Q: The site on this Streptomyces hydrolase mixes arginines and acidic residues with aromatic rings, spread over strands and loops. How does a 69-residue minibinder suit both the charged and the greasy parts?

The target: MTEHHHEHGWTRLGTEIAHEGPHLTVHRDRVVQPHGAEGTYEHVEMADGARIVMVDGRRRVAFVEDAFYPLGARLLHVPGGAIGKGEDPLDAARRECEEETGWCPRELRHLTAFHPLPSRTAAVVHLYLAMDLFRGTVRRDPTEAGMTLRWLPFEEAVDAVRSGEISEAASVIGVLLAERALTP

The starting binder: MSRYERVLEEVIDNARYEEELAEGDPETVAKGALATEAELIAKLRVSLEFNGYNPTPEQLQAAYEELAA

Backbone model:
């Protein structure tokens, strides 16, 4: 049993795996809270993500529409996916652009990194802005009938974020940051 | 206009836009990365299936011809 993390006030007394699957691992730790109370803390180990705001020369933004099982609903979101083990986030972002859309950026710039749910996971999402697009030779969306690529005018994308029509976190943050980055 | 017709129009418009974007990029053209007829028909099928439709081969051919017009 190993103590850990003095600077944030939490102490880990022990840890166990509550669930281990192909997409995530659930840990259950015995902890001492910053105020001294003992308890348990469940948290999820999962891959970091790369998400990309892809903007073409006519100022349209690429979105995919996907069906999210926990929501029972479809959402528009910017392309992206899990960063592989040992994979550099920039390389993952470039790979995901081509895999998800068939388009490759000549310019790929880091916008930010954020924690989507720090109370439950240490996973980080890296957001990129992709510009000067060309179509690659890898056309991989082999069997996934649940995804549809759409190009929205940038102004419509911003309006959709503000109205809540686009509600996926990386898409909300990415569109607004890209708007600021592209405004003269 | 029926819901199907609205969805079909949107699917065609998105596909056409994407090919216009590709045609306007010299590197994309030089690499031969423009979509073939077969690839566009497959894309139309997948997009319509995603929206809950099961298009016939005849419907897909008609959609492709509208896209290519």
């Amino acid at each position: 049993m190993t103590e850990h993390h003095h600077e944030h006030g939490w102490t880990r007394l022990g840890t166990e795996i509550a669930h281990e699957g192909p997409h995530l691992t659930v840990h259950r730790d015995r902890v001492v809270q910053p105020h001294g109370a003992e308890g348990t803390y469940e948290h999820v180990e999962m891959a970091d993500g790369a998400r990309i705001v892809m903007v073409d020369g006519r100022r349209r933004v690429a979105f995919v529409e996907d069906a999210f099982y926990p929501l029972g609903a479809r959402l528009l979101h910017v392309p992206g996916g899990a960063i592989g083990k040992g994979e550099d986030p920039l390389d993952a972002a470039r790979r995901e652009c081509e895999e998800e859309t068939g388009w490759c950026p000549r310019e790929l710039r880091h916008l930010t990194a954020f924690h989507p749910l720090p109370s439950r996971t240490a996973a980080v999402v890296h957001l990129y802005l992709a510009m000067d697009l060309f179509r690659g030779t890898v056309r991989r969306d082999p069997t996934e009938a649940g995804m549809t690529l759409r190009w929205l005018p940038f102004e419509e994308a911003v309006d959709a974020v503000r109205s809540g029509e686009i509600s996926e976190a990386a898409s909300v943050i990415g569109v607004l940051l890209a708007e600021r980055a592209l405004t003269p | 206009m029926s819901r199907y017709e609205r969805v079909l129009e949107e699917v065609i418009d998105n596909a056409r836009y994407e090919e216009e974007l590709a045609e306007g990029d010299p590197e994309t053209v030089a690499k031969g990365a423009l979509a073939t007829e077969a690839e566009l028909i497959a894309k139309l099928r997948v997009s319509l299936e995603f929206n809950g439709y099961n298009p016939t081969p005849e419907q897909l051919q008609a959609a492709y011809e509208e896209l290519a017009a």

A: We can follow it through mutations to the binder. All structures here are computer models, and the binding effects are predicted from them, not measured.

Q: The first trial is E18Q/L34W. Is the prediction a gain, a loss or a wash?

A: A large loss, with no reliable pose. Binder E18 hydrogen-bonds to target W103 and lies against W151, while L34 only grazes target R135 and R139. Removing the charge or adding a bulky ring could each be responsible.

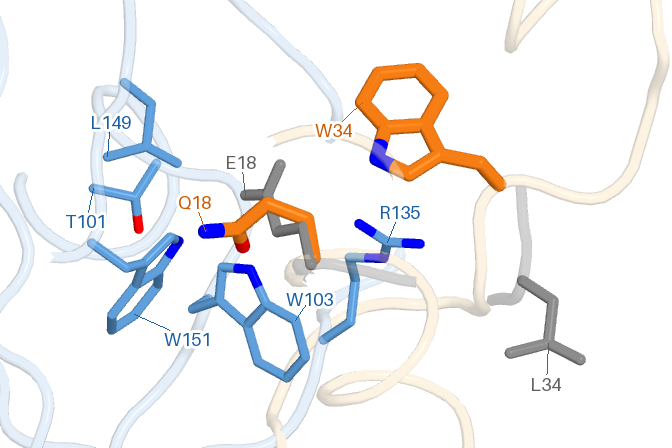
E18Q/L34W laid onto the earlier pose near target W103, R135 and W151, with old side chains gray, new ones orange and target residues blue. These views use one predicted model apiece and draw its polar contacts as dashes; the discussion ignores those that don't recur across predictions.

Q: Were the binder to carry Y17S/L21V, how would it fare?

A: Likely far worse, and its placement is uncertain. Binder Y17 hydrogen-bonds to target D56 and covers R58, R60 and W151; L21 nestles against target D56, W103 and W151. Both replacements are smaller and probably leave this patch underfilled.

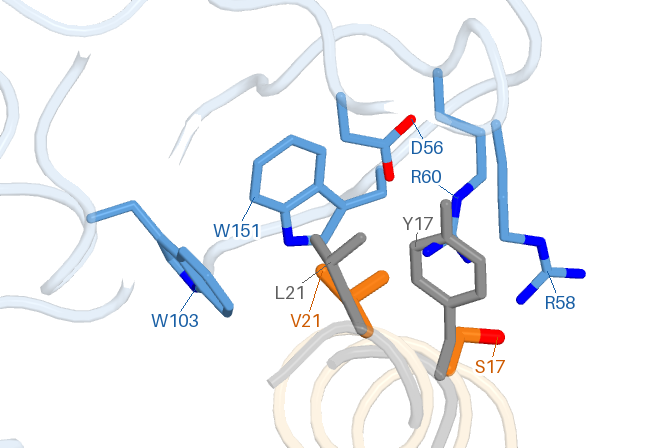
Y17S/L21V beside target D56, R58, R60, W103 and W151.

Q: Tighter or looser after E20D/L21P?

A: Much looser, by prediction, with no dependable pose. Aspartate shortens the side chain that pairs with target R58. Proline removes the leucine's bulk and may also distort the binder's first helix.

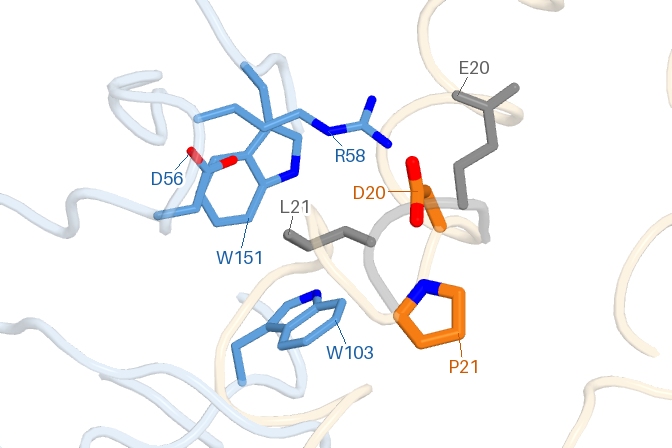
E20D/L21P laid onto the earlier pose near target D56, R58, W103 and W151.

Q: Suppose P26A were present. Would this be a poorer binder?

A: No, it is predicted to be about as good. Neither residue makes a lasting target contact from this spot in the second helix. The starting binder remains the working design.

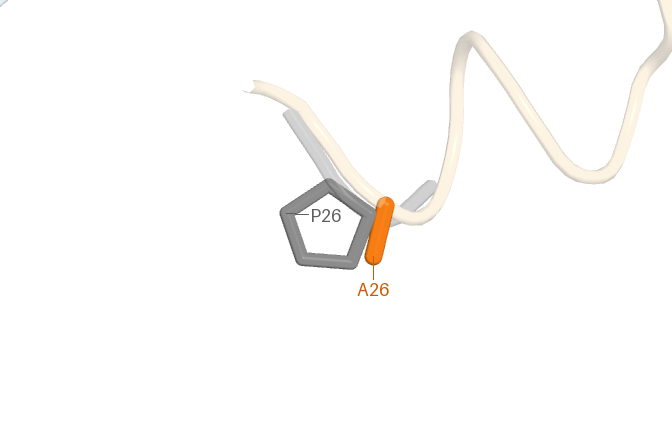
P26A, with no target residue close enough to draw.

Q: Does L21Y/L34D impair binding?

A: Yes, severely in the prediction, and no pose is convincing. Tyrosine may be too large for the leucine's place against target W103 and W151, though the new charge in the binder's loop could also matter.

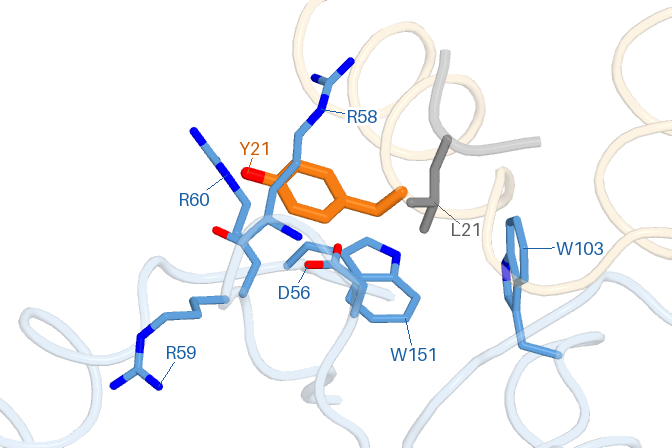
L21Y laid onto the earlier pose near target D56, W103 and W151.

Q: A quick check on A35F: gain, loss or wash?

A: A predicted gain. The loop alanine only brushes target R135, whereas phenylalanine rests against both R135 and W103, plausibly because a flat ring suits arginine and tryptophan alike. Binder N14 gains hydrogen bonds to the backbone of target L149 and W151, although binder E19 loses its salt bridge to R135. A35F joins the working design.

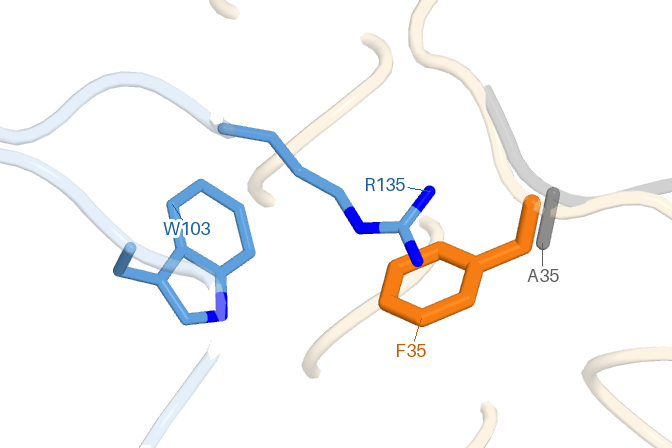
A35F beside target W103 and R135.

Q: How would D13E/K31N fare against that working design?

A: Likely better. Binder K31 has only glancing contact, but asparagine hydrogen-bonds to the backbone of target R135 and sits against G136 and T137. Position 13 makes no consistent contact either way, so N31 is the likelier cause, though it is not isolated. Both mutations are carried forward.

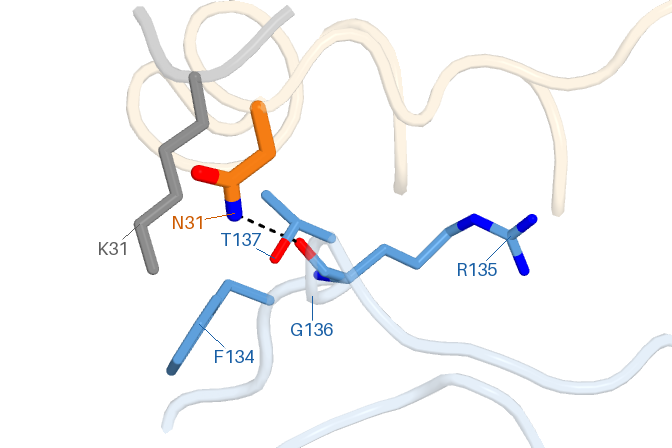
K31N beside target F134, R135, G136 and T137.

Q: Does T28E make binding tighter or looser?

A: Far looser, the prediction says. Threonine hydrogen-bonds to the backbone of target R135. Glutamate gives that up for a salt bridge to target R106 and contact with F134, while binder E18 and A22 lose their packing against target W103. The new charge pair apparently cannot repay the lost fit.

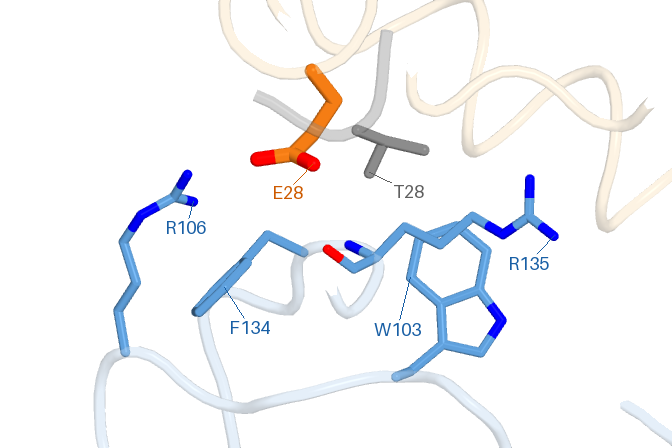
T28E among target W103, R106, F134 and R135.

Q: With V7I/A42F, would the binder be poorer?

A: Yes, predicted to be much poorer, without a trustworthy pose. Binder V7 has no regular target contact, and A42, in the third helix, touches target T143. Larger side chains might crowd either the binder's fold or the interface; the contacts don't settle which.

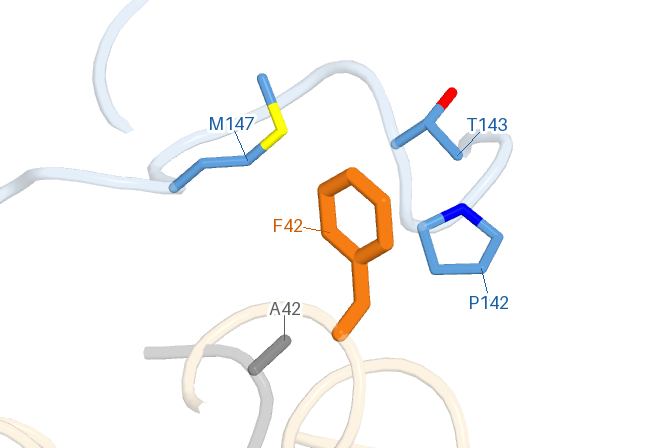
A42F near target P142, T143 and M147.

Q: Is binding impaired by A33G?

A: Yes, predicted binding is weaker. Glycine keeps the backbone hydrogen bond to target R135 but loses alanine's packing against it. That missing methyl group, perhaps with a floppier loop, could explain the drop.

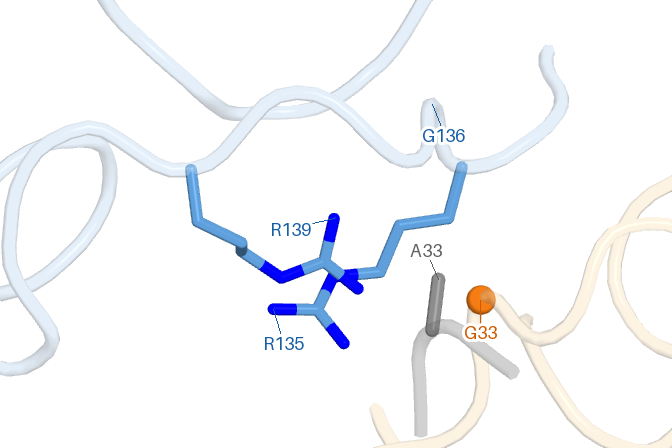
A33G near target R135, G136 and R139.

Q: Would you call D25N/N51Q a gain, a loss or a wash?

A: A predicted wash. Binder position 25 trades its salt bridge with target R106 for a hydrogen bond to the backbone of L133, and stays against F134. Position 51 only skims target R150 either way. One polar contact seems to replace another, and neither mutation is kept.

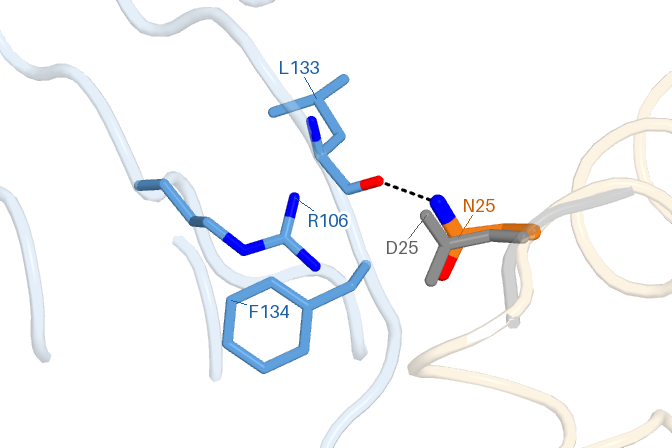
D25N beside target R106, L133 and F134.

Q: If the binder carried E27G/A42D, how would it compare?

A: Likely far worse. Glycine loses the salt bridge to target R106 and the contact with F134, and aspartate loses alanine's contact with target T143. Binder N14 also loses its hydrogen bonds to the target backbone, suggesting a wider disturbance that either mutation could cause.

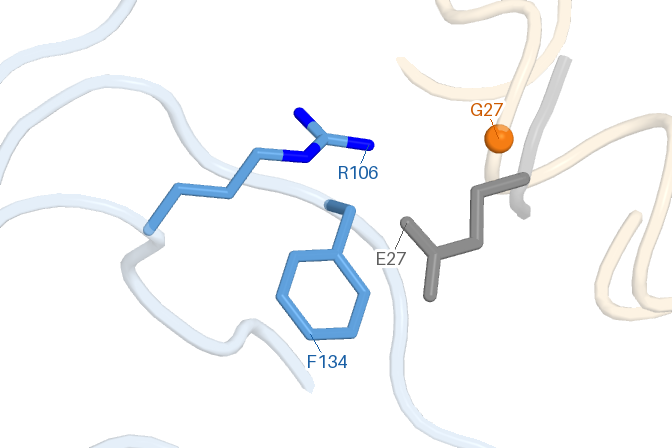
E27G near target R106 and F134.

Q: Tighter or looser with A42F/V46G?

A: Tighter, as modelled. Binder V46 lies against target T143, G146, M147 and T148. Glycine gives up that packing, F42 settles against target G146, and binder A38 gains contact with target P142. Since A42F fares badly alongside V7I with V46 in place, removing the valine may make room for the ring, though that is an inference. Both mutations enter the working design.

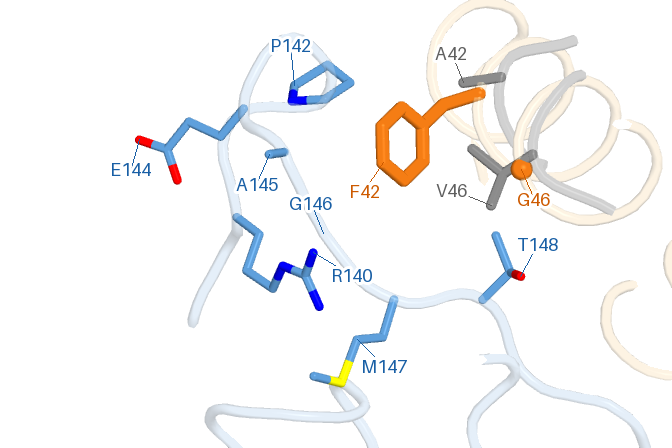
A42F/V46G near target P142, G146, M147 and T148.

Q: Suppose the next trial adds L21I/G32R. A poorer binder?

A: Yes, far poorer in the prediction, with no settled pose. Isoleucine branches closer to the backbone than leucine and may fit target W103 and W151 badly. Binder G32 makes a backbone hydrogen bond to target R139, so arginine there could strain the loop or bring like charges together.

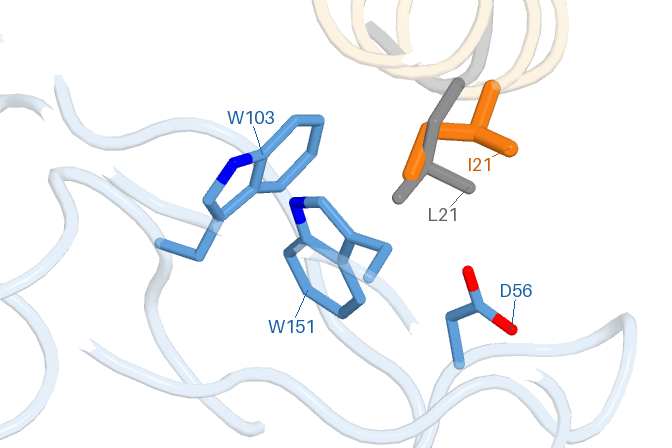
L21I beside target D56, W103 and W151.

Q: Does N14Y/F42R harm binding?

A: Yes, it is predicted to do great harm, and no pose stands out. Tyrosine lacks the compact amide that bonds to the backbone of target L149 and W151, while arginine replaces the ring on target G146 with a flexible, charged chain. Their effects can't be separated.

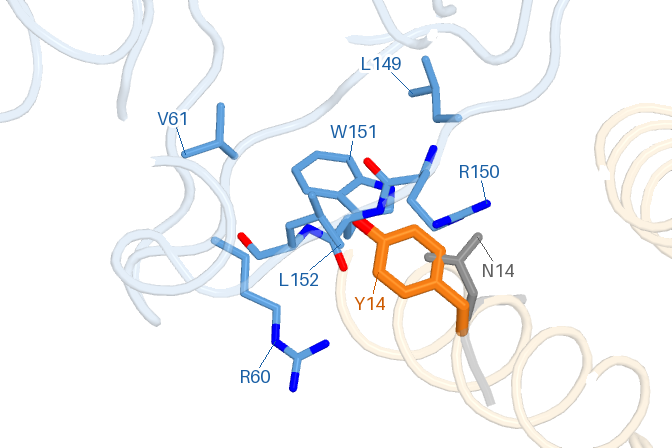
N14Y laid onto the earlier pose near target L149, R150 and W151.

Q: And D25S/A33G: gain, loss or wash?

A: A large predicted loss. Binder D25 engages target R106 and F134, and A33 holds target R135; neither replacement keeps a steady contact. Binder E18 also lets go of target W103. A33G is unfavorable alone in an earlier working design, so serine need not account for everything.

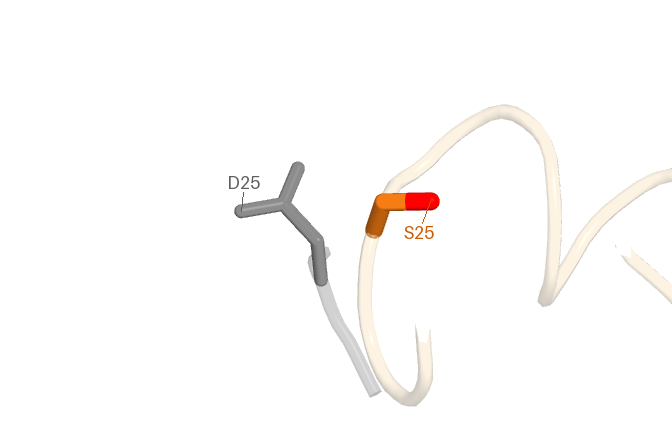
D25S with the old binder laid onto the new pose and no target residue close enough to draw.

Q: How would the binder fare with T28K/F50E?

A: Likely far worse, with no credible pose. Lysine removes threonine's hydroxyl and puts a positive charge near target R135. Binder F50 rests against target E65, D66, R74, L75 and L76, so glutamate would sacrifice broad packing and approach acidic residues. Either could be costly.

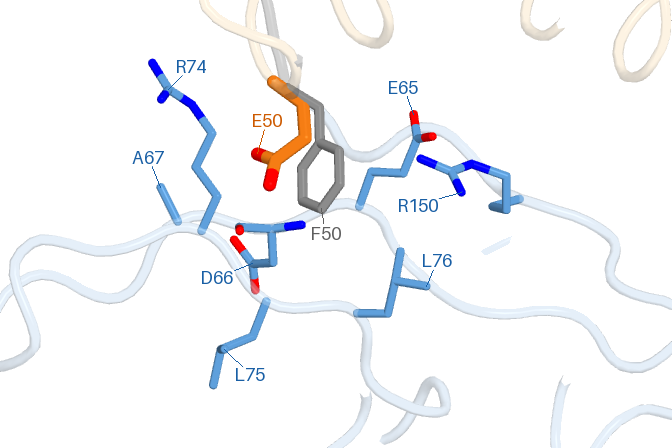
F50E laid onto the earlier pose near target E65, D66, R74, L75 and L76.

Q: Which design comes out best overall?

A: The one carrying D13E/K31N/A35F/A42F/V46G. It is predicted to bind far better than the start, with a confidently modelled interface.

Its sequence: MSRYERVLEEVIENARYEEELAEGDPETVANGALFTEAELIFKLRGSLEFNGYNPTPEQLQAAYEELAA

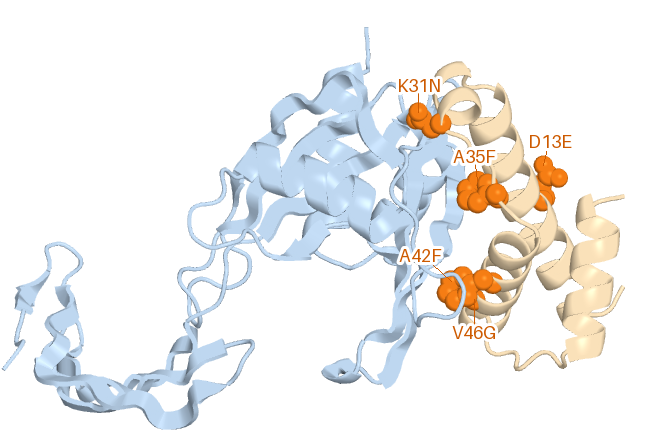
The final complex, with the target pale blue, the binder pale orange and side chains that differ from the start as orange spheres.

Q: So what does this target want from a binder?

A: The predictions favor covering target W103 and W151 with binder Y17, E18 and L21, and adding an aromatic ring at 35 against target W103 and R135. They favor compact residues that hydrogen-bond to the target's backbone: N14 to L149 and W151, and T28, N31 and A33 to R135. Binder D25 and E27 meet target R106, though a neutral amide seems acceptable at 25. In the third helix, they favor F42 together with G46, and keeping F50 against the target's strands.

They disfavor glycine at 33 and trading T28 for a long, charged side chain, even one that gains a salt bridge. Every replacement of L21 also fares badly, though always alongside another mutation. Close fit and backbone hydrogen bonds appear to count for more here than added charge.